Edits to a nanobody directed at bacterial holo-[acyl-carrier-protein] synthase

The target was bacterial holo-[acyl-carrier-protein] synthase: MIIGIGVDIIDIKSFTESFNKSKRFRQRVFTENEIAYCESKPNKFQHYAARFAAKEAVMKAIGTGWSKGIQWTQIETINNGKENQQLKNDKRDMNGGKPEIRLSGKTLERSKDMGVDNIHISLSHSETQVIAFVVLENHK

The starting nanobody, numbered sequentially along its chain, was: QVQLVESGGGLVQAGGSLRLSCAASGFDFDFAAMYWYRQAPGKEREWVAAISHFSGSTEYADSVKGRFTISRDNAKNTVYLQMNSLKPEDTAVYYCYVYNDDEYWGQGTQVTVSA

Predicted structure:
């Protein structure tokens, strides 16, 4: 059963400009794993924007704003099993594997209260925009 | 230090319009969702509208949908609430709100809609 859907679209140029204006945004919003992944990419701002869009899509799917102790780093995009591989050696692996969402902290607690068993994510992009699409699922 | 300063409130006849502004400082405005709340005399503070970061997707309380528009100007660190087709029940103090590691509220601006 689908119990929540969230989508977010981010303009990469606008994101990059705002990212570069802020001294603390990177560390406040992204986990160390996310930073390491994005900094390994030649188009790093596209990957940062996609991870930020994923966090926003999850928040939209859960349904309340940022209140009640929810933090950006509690919503983490993880590349399944491919973080240790060189991406340049496999042209079919455009993002280092299938992305997944890992929740922690109060965000995880909130998802459990809603009955969330699985989180599905799809990330896509054009030259100018990224999109994140999230589905919250309950099997029971 | 986070600061939110509302302006643009006043007295208006029913059916009229007002535009509220919230000038924000002391945080990474472009990345923050911004909210409007209101509190009528003797009532609890209620959510009115929200605008997400950057390009600003919007959400509205049912009581104001189609009449109110939230917007943001990231160059000016300012959030707006355009209020059209005002009704006496819209009379309230309107507050700007942000979460930035903690909750922050403006001091509020009074909107009074006469019959």
């Amino acid at each position: 059963m689908i119990i929540g859907i969230g989508v977010d679209i981010i303009d990469i140029k606008s994101f990059t400009e705002s990212f570069n204006k802020s001294k603390r945004f990177r560390q406040r919003v992204f986990t160390e794993n996310e930073i390491a992944y994005c900094e390994s990419k030649p188009n790093k701002f596209q990957h940062y924007a996609a991870r930020f869009a994923a966090k926003e899509a999850v928040m939209k799917a859960i349904g309340t704003g940022w209140s009640k102790g929810i933090q950006w780093t509690q919503i983490e995009t993880i590349n399944n099993g491919k973080e240790n591989q060189q991406l340049k050696n496999d042209k079919r692996d455009m993002n280092g594997g299938k992305p997944e969402i890992r929740l922690s902290g109060k965000t995880l607690e909130r998802s459990k209260d809603m009955g969330v068993d699985n989180i599905h994510i799809s990330l896509s992009h054009s030259e100018t925009q990224v999109i994140a699409f999230v589905v919250l699922e309950n099997h029971k | 230090q986070v600061q939110l300063v509302e302006s643009g409130g006043g007295l208006v006849q029913a059916g009229g319009s007002l535009r509220l502004s919230c000038a924000a400082s002391g945080f990474d405005f472009d990345f923050a969702a911004m909210y409007w709340y209101r509190q009528a005399p003797g009532k609890e503070r209620e959510w009115v509208a929200a605008i997400s970061h950057f390009s600003g997707s919007t959400e509205y309380a049912d009581s104001v949908k189609g009449r109110f528009t939230i917007s943001r100007d990231n160059a000016k660190n300012t959030v707006y609430l355009q209020m059209n087709s005002l009704k006496p029940e819209d009379t309230a103090v309107y507050y700007c709100y942000v979460y930035n590691d903690d909750e922050y509220w403006g001091q509020g601006t009074q909107v009074t809609v006469s019959a």

All structures and binding effects described here were computed, and none was measured in an experiment.

Round 1 changed S to D at position 55 in the nanobody's CDR2 loop, where the serine had no consistent contact with the target. The edit was predicted to impair binding, and the starting design remained the parent, the best design so far. The variant could not be placed reliably on the target. One possible cause was the added negative charge near target D8.

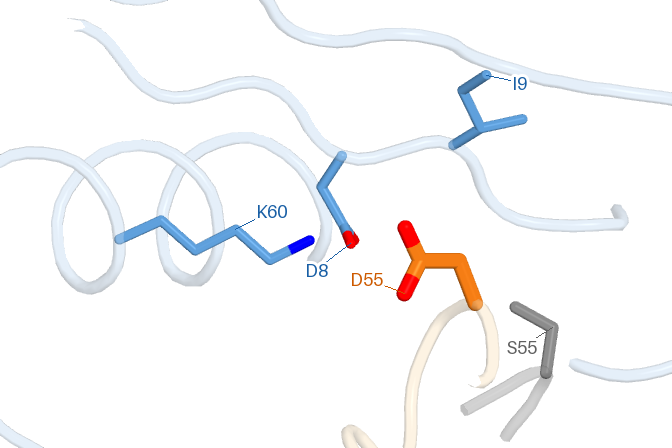
S to D at position 55, overlaid on the parent's pose, with the old side chain in gray, the new one in orange and target D8, I9 and K60 in blue. Here and below, any dashes link polar atoms that lie close in one sampled model; the description keeps to bonds found in a majority of the models.

Round 2 changed D to K at position 30 in CDR1. The aspartate had rested against target S18, hydrogen-bonded to it and formed a salt bridge with target K21. This substitution was predicted to diminish binding and was dropped. No dependable complex emerged, but the charge reversal probably replaced attraction to K21 with repulsion.

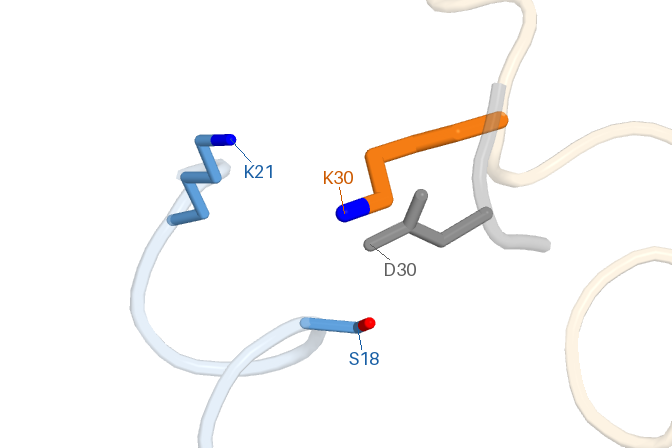
D to K at position 30, beside target S18 and K21.

Round 3 made two CDR3 edits, Y to W at position 99 and D to N at position 101. Y99 had lain against target W66 and S67, while D101 had only grazed target R28. Together they were predicted to improve binding, and the variant became the parent. W99 contacted target M59, S67, I70, Q71 and W72 and hydrogen-bonded to the backbone of S67 and I70. N101 met target Q71 and hydrogen-bonded to the W72 backbone. Elsewhere, binder H53 gained contact with target D8, and binder S57 lost its hydrogen bond to target K60. The larger ring plausibly covered this partly hydrophobic patch better, although either edit could have supplied the gain.

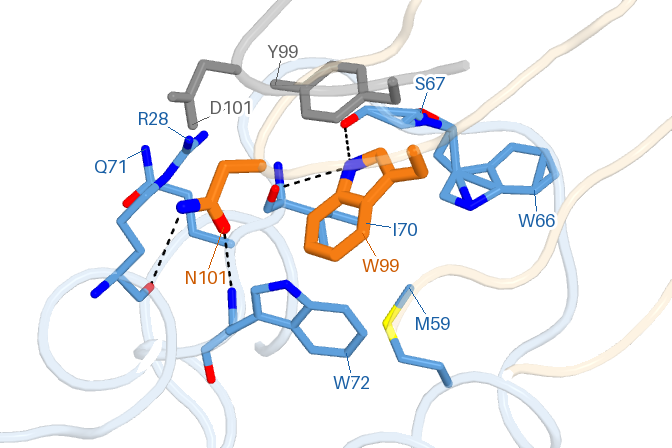
Y to W at position 99 and D to N at position 101, among target R28, M59, W66, S67, I70, Q71 and W72.

Round 4 combined H to I at position 53 with W to T at position 99. H53 had touched target D8, I10, F52 and E56, with a hydrogen bond to D8, and W99 had covered the patch around target M59 and W72. The pair was predicted to impair binding severely and was discarded. No reliable structure resulted. Isoleucine's side chain cannot hydrogen-bond and threonine is much smaller than tryptophan, so both sites may have suffered.

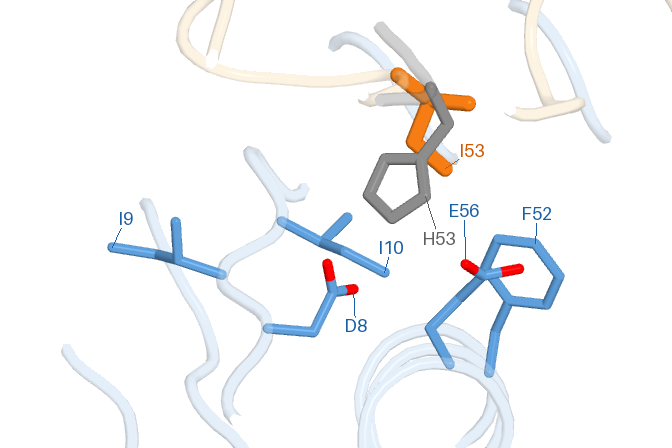
H to I at position 53, overlaid on the parent's pose near target D8, I10, F52 and E56.

In round 5, the edits were W to I at position 99 and N to H at position 101, whose original residues had both contacted target Q71 and W72. They were predicted to diminish binding, so the parent stood. The variant's placement was uncertain, but isoleucine may have covered too little surface, or histidine may have missed the backbone hydrogen bond made by asparagine.

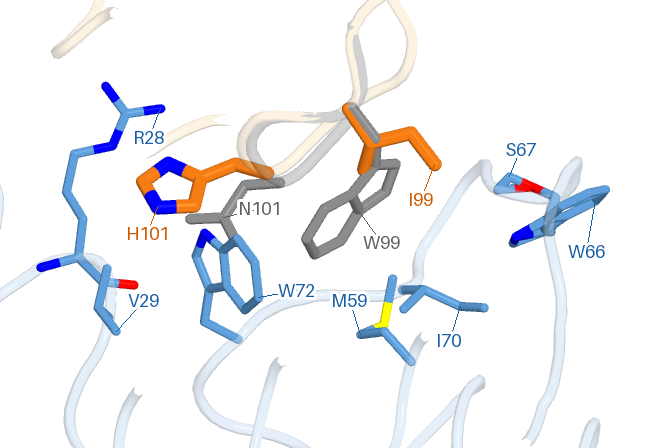
W to I at position 99 and N to H at position 101, overlaid on the parent's pose near target R28, M59, W66, I70 and W72.

Round 6 changed N to D at position 100 and D to G at position 102. N100 had only brushed target R28 and W72, as had D102 with target K68 and I70. The combination was predicted to boost binding greatly, and both edits were carried forward. D100 formed a salt bridge with target R28 and a hydrogen bond with W72, whereas G102 made no lasting contact. Binder N101 gained packing against target W72, and binder W99 lost its hydrogen bond to the target I70 backbone. The new charge pair offered the likeliest explanation, though the glycine's share was not separated.

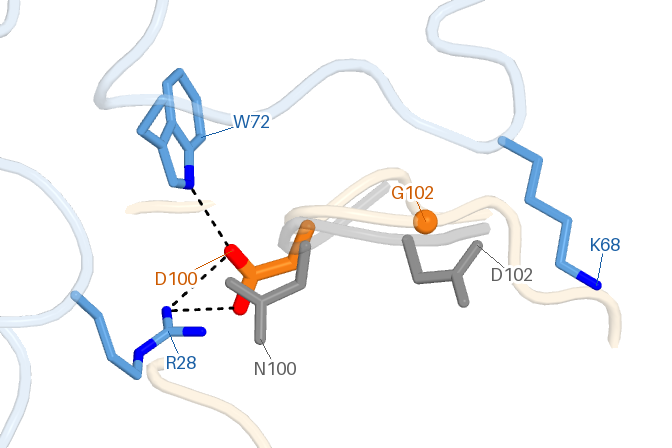
N to D at position 100 and D to G at position 102, with target R28, K68 and W72.

Round 7 paired D to E at position 30 with Y to F at position 35. In this parent, D30 had packed against and hydrogen-bonded to target S18, and Y35 had touched target W66. The edits were predicted to diminish binding sharply and were not kept. E30 retained the hydrogen bond but lost the packing, while F35 still touched W66. The longer glutamate may have fitted less closely, but so small a contact change did not explain so large a loss.

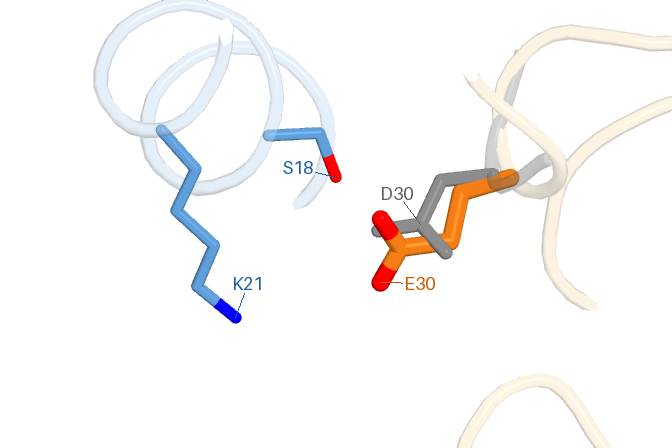
D to E at position 30, next to target S18 and K21.

Round 8 changed S to G at position 52 in CDR2, where the serine had made no persistent target contact. This edit was predicted to improve binding and entered the parent. G52 also lacked such contact, so the interface offered no direct explanation. Glycine's backbone freedom may have helped the loop position binder H53 and F54.

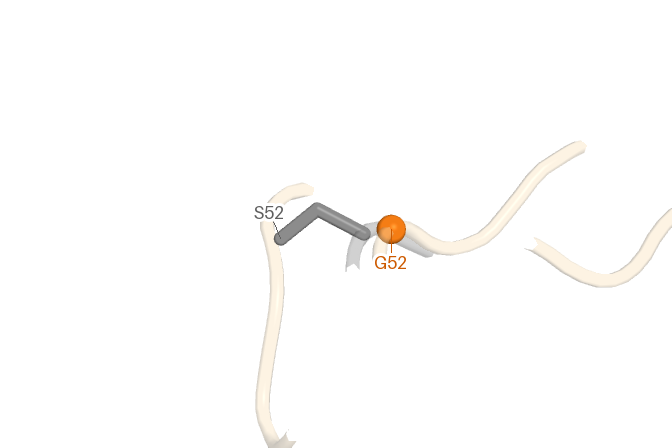
S to G at position 52, with no target residue close enough to be drawn.

Round 9 introduced D to N at position 28 and N to Y at position 101. Binder D28 had hydrogen-bonded to target S22 and leaned on F25, and N101 had contacted target Q71 and W72, including the W72 backbone. Predicted to impair binding strongly, the pair was set aside. Without a trustworthy structure, the loss of an acidic group and crowding by the tyrosine both remained possible causes.

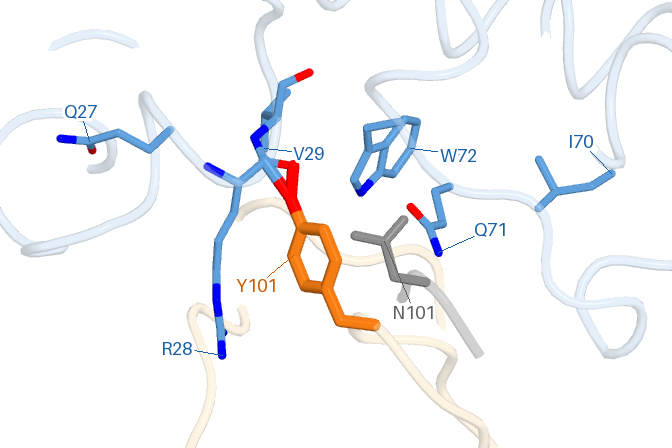
N to Y at position 101, near target R28, I70, Q71 and W72.

Round 10 changed Y to R at position 35, where the tyrosine by then had no stable target contact. Binding was predicted to stay about the same, and the parent was retained. R35 did not engage the target either, which probably explained why such different chemistry was tolerated.

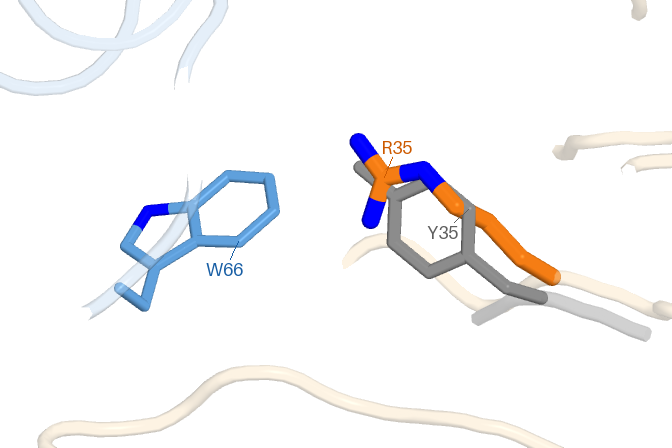
Y to R at position 35, with target W66.

Round 11 tested F to I at position 31 and F to M at position 54. F31 had nestled among target F15, S18, F19, F25 and F52, and F54 had lain against target S14, F15 and S18. The edits were predicted to diminish binding greatly and were rejected. The binding geometry was unresolved, but this phenylalanine-rich surface plausibly suited flat rings better than branched or flexible side chains.

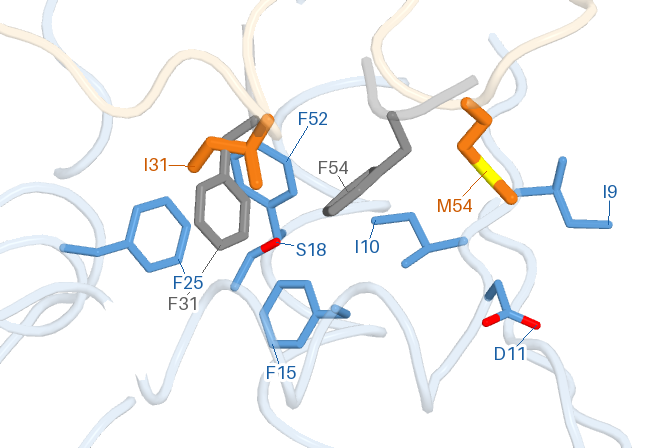
F to I at position 31 and F to M at position 54, overlaid on the parent's pose near target I10, F15, S18, F25 and F52.

Round 12 joined D to E at position 30 with F to W at position 54. D30 had engaged target S18 and formed a salt bridge with K21, while F54 had touched target S14, F15 and S18. This pairing was predicted to impair binding severely, leaving the parent unchanged. No credible complex was obtained. Both replacements were larger and may have fitted poorly along the same target helix.

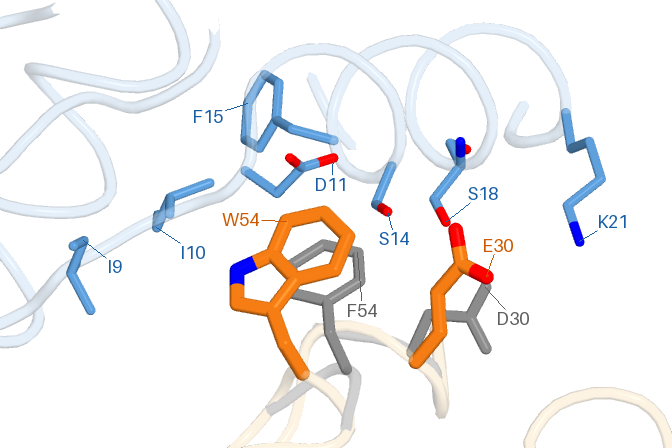
D to E at position 30 and F to W at position 54, overlaid on the parent's pose near target S14, F15, S18 and K21.

Round 13 changed D to Y at position 28 and E to P at position 103. Binder D28 had contacted target S22 and F25, and E103 had no regular partner on the target. The two edits were predicted to diminish binding substantially, and neither was adopted. Y28 lay against target S22, F25 and R28 without the hydrogen bond to S22, and P103 touched target K68. Binder D100 gained a backbone hydrogen bond with target R28 but lost its bond to W72, and binder N101 likewise traded packing on W72 for R28. The added contacts apparently failed to compensate for those displaced.

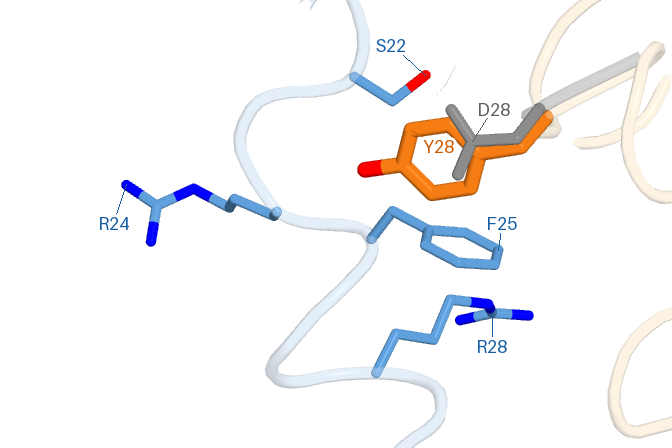
D to Y at position 28, beside target S22, R24, F25 and R28.

In round 14, D to R at position 28 accompanied F to I at position 31. The aspartate had hydrogen-bonded to target S22, and both residues had touched target F25, part of the aromatic cluster around binder F31. These edits were predicted to impair binding greatly and were dropped. The variant had no well-defined placement. Arginine may have been repelled by target K21, and isoleucine may have left the cluster underfilled.

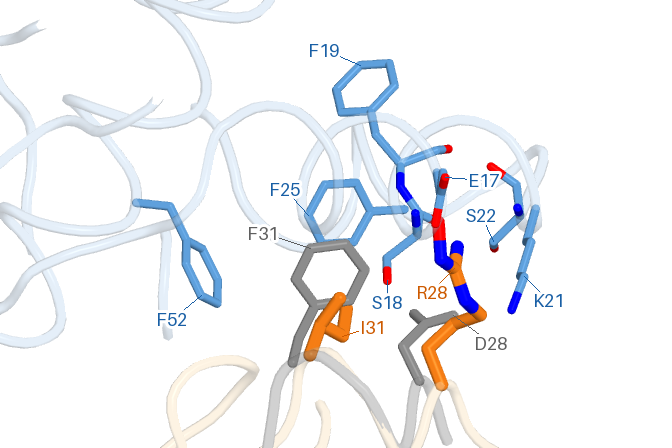
D to R at position 28 and F to I at position 31, among target F19, K21, S22, F25 and F52.

Round 15 changed F to Y at position 31 and D to Q at position 100. F31 had occupied the target's aromatic cluster, and D100 had bonded to target R28 and W72. The result was discarded because the edits were predicted to diminish binding sharply. New contacts could not be assigned reliably. Neutral glutamine cannot form the salt bridge, and tyrosine may have pushed a hydroxyl into nonpolar surroundings.

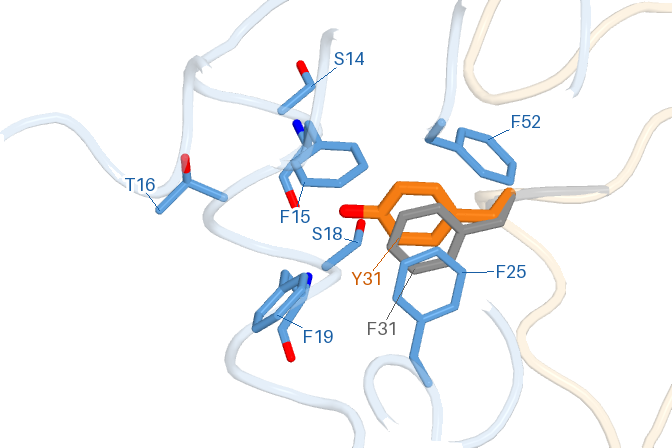
F to Y at position 31, overlaid on the parent's pose near target F15, F19, F25 and F52.

Round 16 made a single edit, F to W at position 54, where the phenylalanine had rested on target S14, F15 and S18. On its own it was predicted to impair binding severely, and F54 was kept. No convincing complex was modelled, perhaps because the indole was too bulky for the site. This edit alone could therefore have accounted for the loss in round 12.

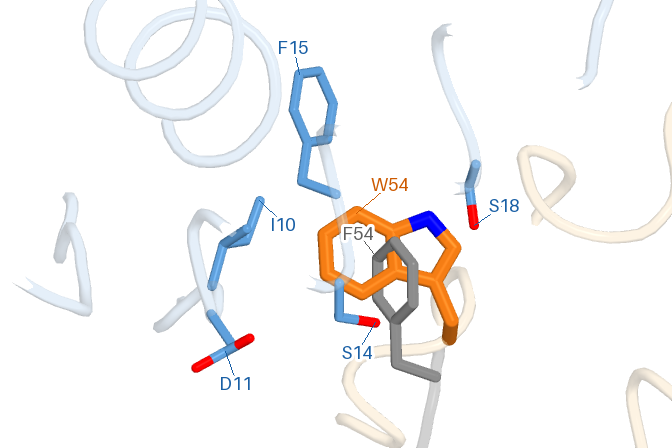
F to W at position 54, with target I10, D11, S14, F15 and S18.

Round 17 combined F to S at position 31 with N to D at position 101. F31 had sat among the target's phenylalanines, and N101 against target Q71 and W72. The combination was predicted to diminish binding greatly and was not retained. Its structure remained uncertain. Serine probably gave up most of the hydrophobic packing, and aspartate lacks the amide that may have donated a hydrogen bond to the W72 backbone.

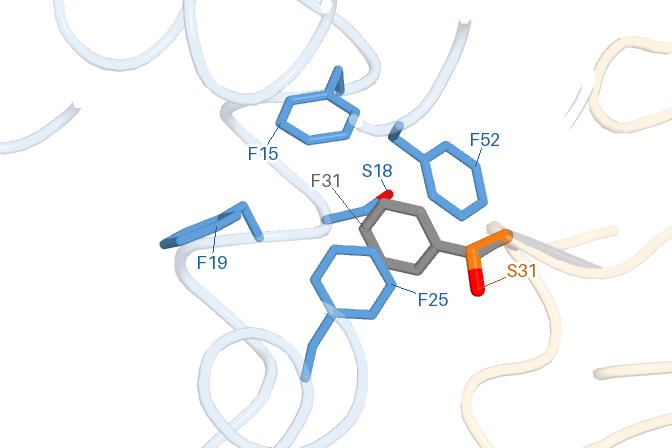
F to S at position 31, overlaid on the parent's pose near target F15, S18, F19, F25 and F52.

Round 18 changed F to Y at position 31 and N to L at position 101, replacing residues that had contacted the target's aromatic cluster and its Q71 and W72, respectively. The pair was predicted to impair binding strongly, and the parent stayed in place. No reliable binding mode was found. A buried tyrosine hydroxyl, or the leucine side chain's inability to hydrogen-bond, could have been responsible.

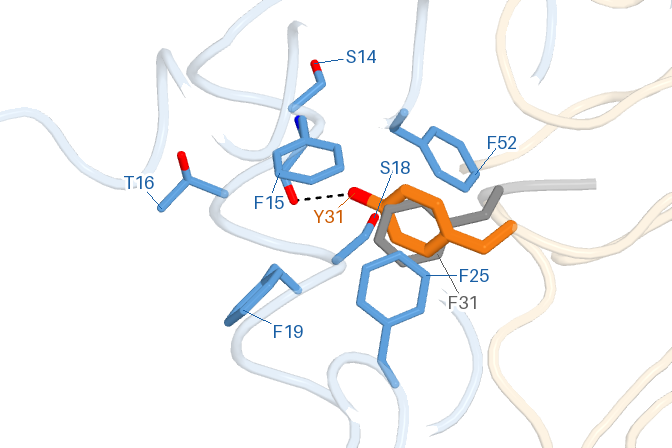
F to Y at position 31, among target F15, S18, F19, F25 and F52.

The best design overall came from round 8. It carried S to G at position 52, Y to W at position 99, N to D at position 100, D to N at position 101 and D to G at position 102. Together these edits were predicted to boost binding greatly over the starting nanobody, and the interface was modelled with confidence. Its sequence was: QVQLVESGGGLVQAGGSLRLSCAASGFDFDFAAMYWYRQAPGKEREWVAAIGHFSGSTEYADSVKGRFTISRDNAKNTVYLQMNSLKPEDTAVYYCYVWDNGEYWGQGTQVTVSA

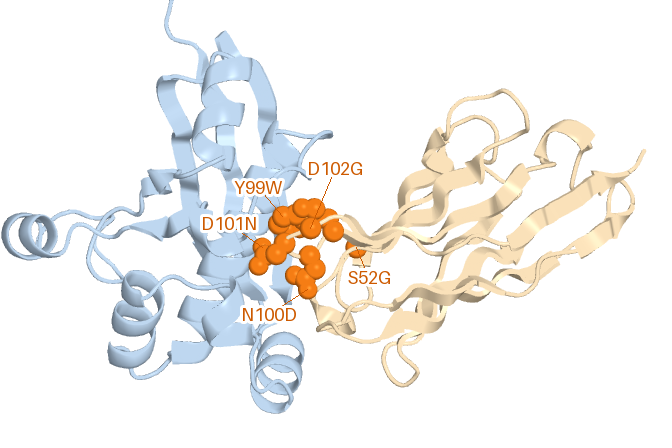
The whole final complex, with the target in pale blue, the binder in pale orange and side chains that differ from the start as orange spheres.

The predictions favored a binder with aromatic side chains on two target patches. Binder F31 sat among target F15, F19, F25 and F52, with binder F54 alongside on target S14, F15 and S18, while binder W99 covered target M59, I70, Q71 and W72. Around these, they favored matched polar groups: aspartate at position 28 for target S22, aspartate at 30 for target S18 and K21, histidine at 53 for target D8, aspartate at 100 for target R28 and W72, and asparagine at 101 for the target W72 backbone. Glycine was preferred to serine at binder position 52 despite making no steady contact, and position 35 accepted arginine.

Single edits argued against lysine at binder position 30, tryptophan at 54 and aspartate at 55. The predictions also disfavored every variant that replaced binder D28, F31, H53, W99, D100 or N101. Those residues were only ever changed alongside a second edit, so the case for keeping each one individually was less certain.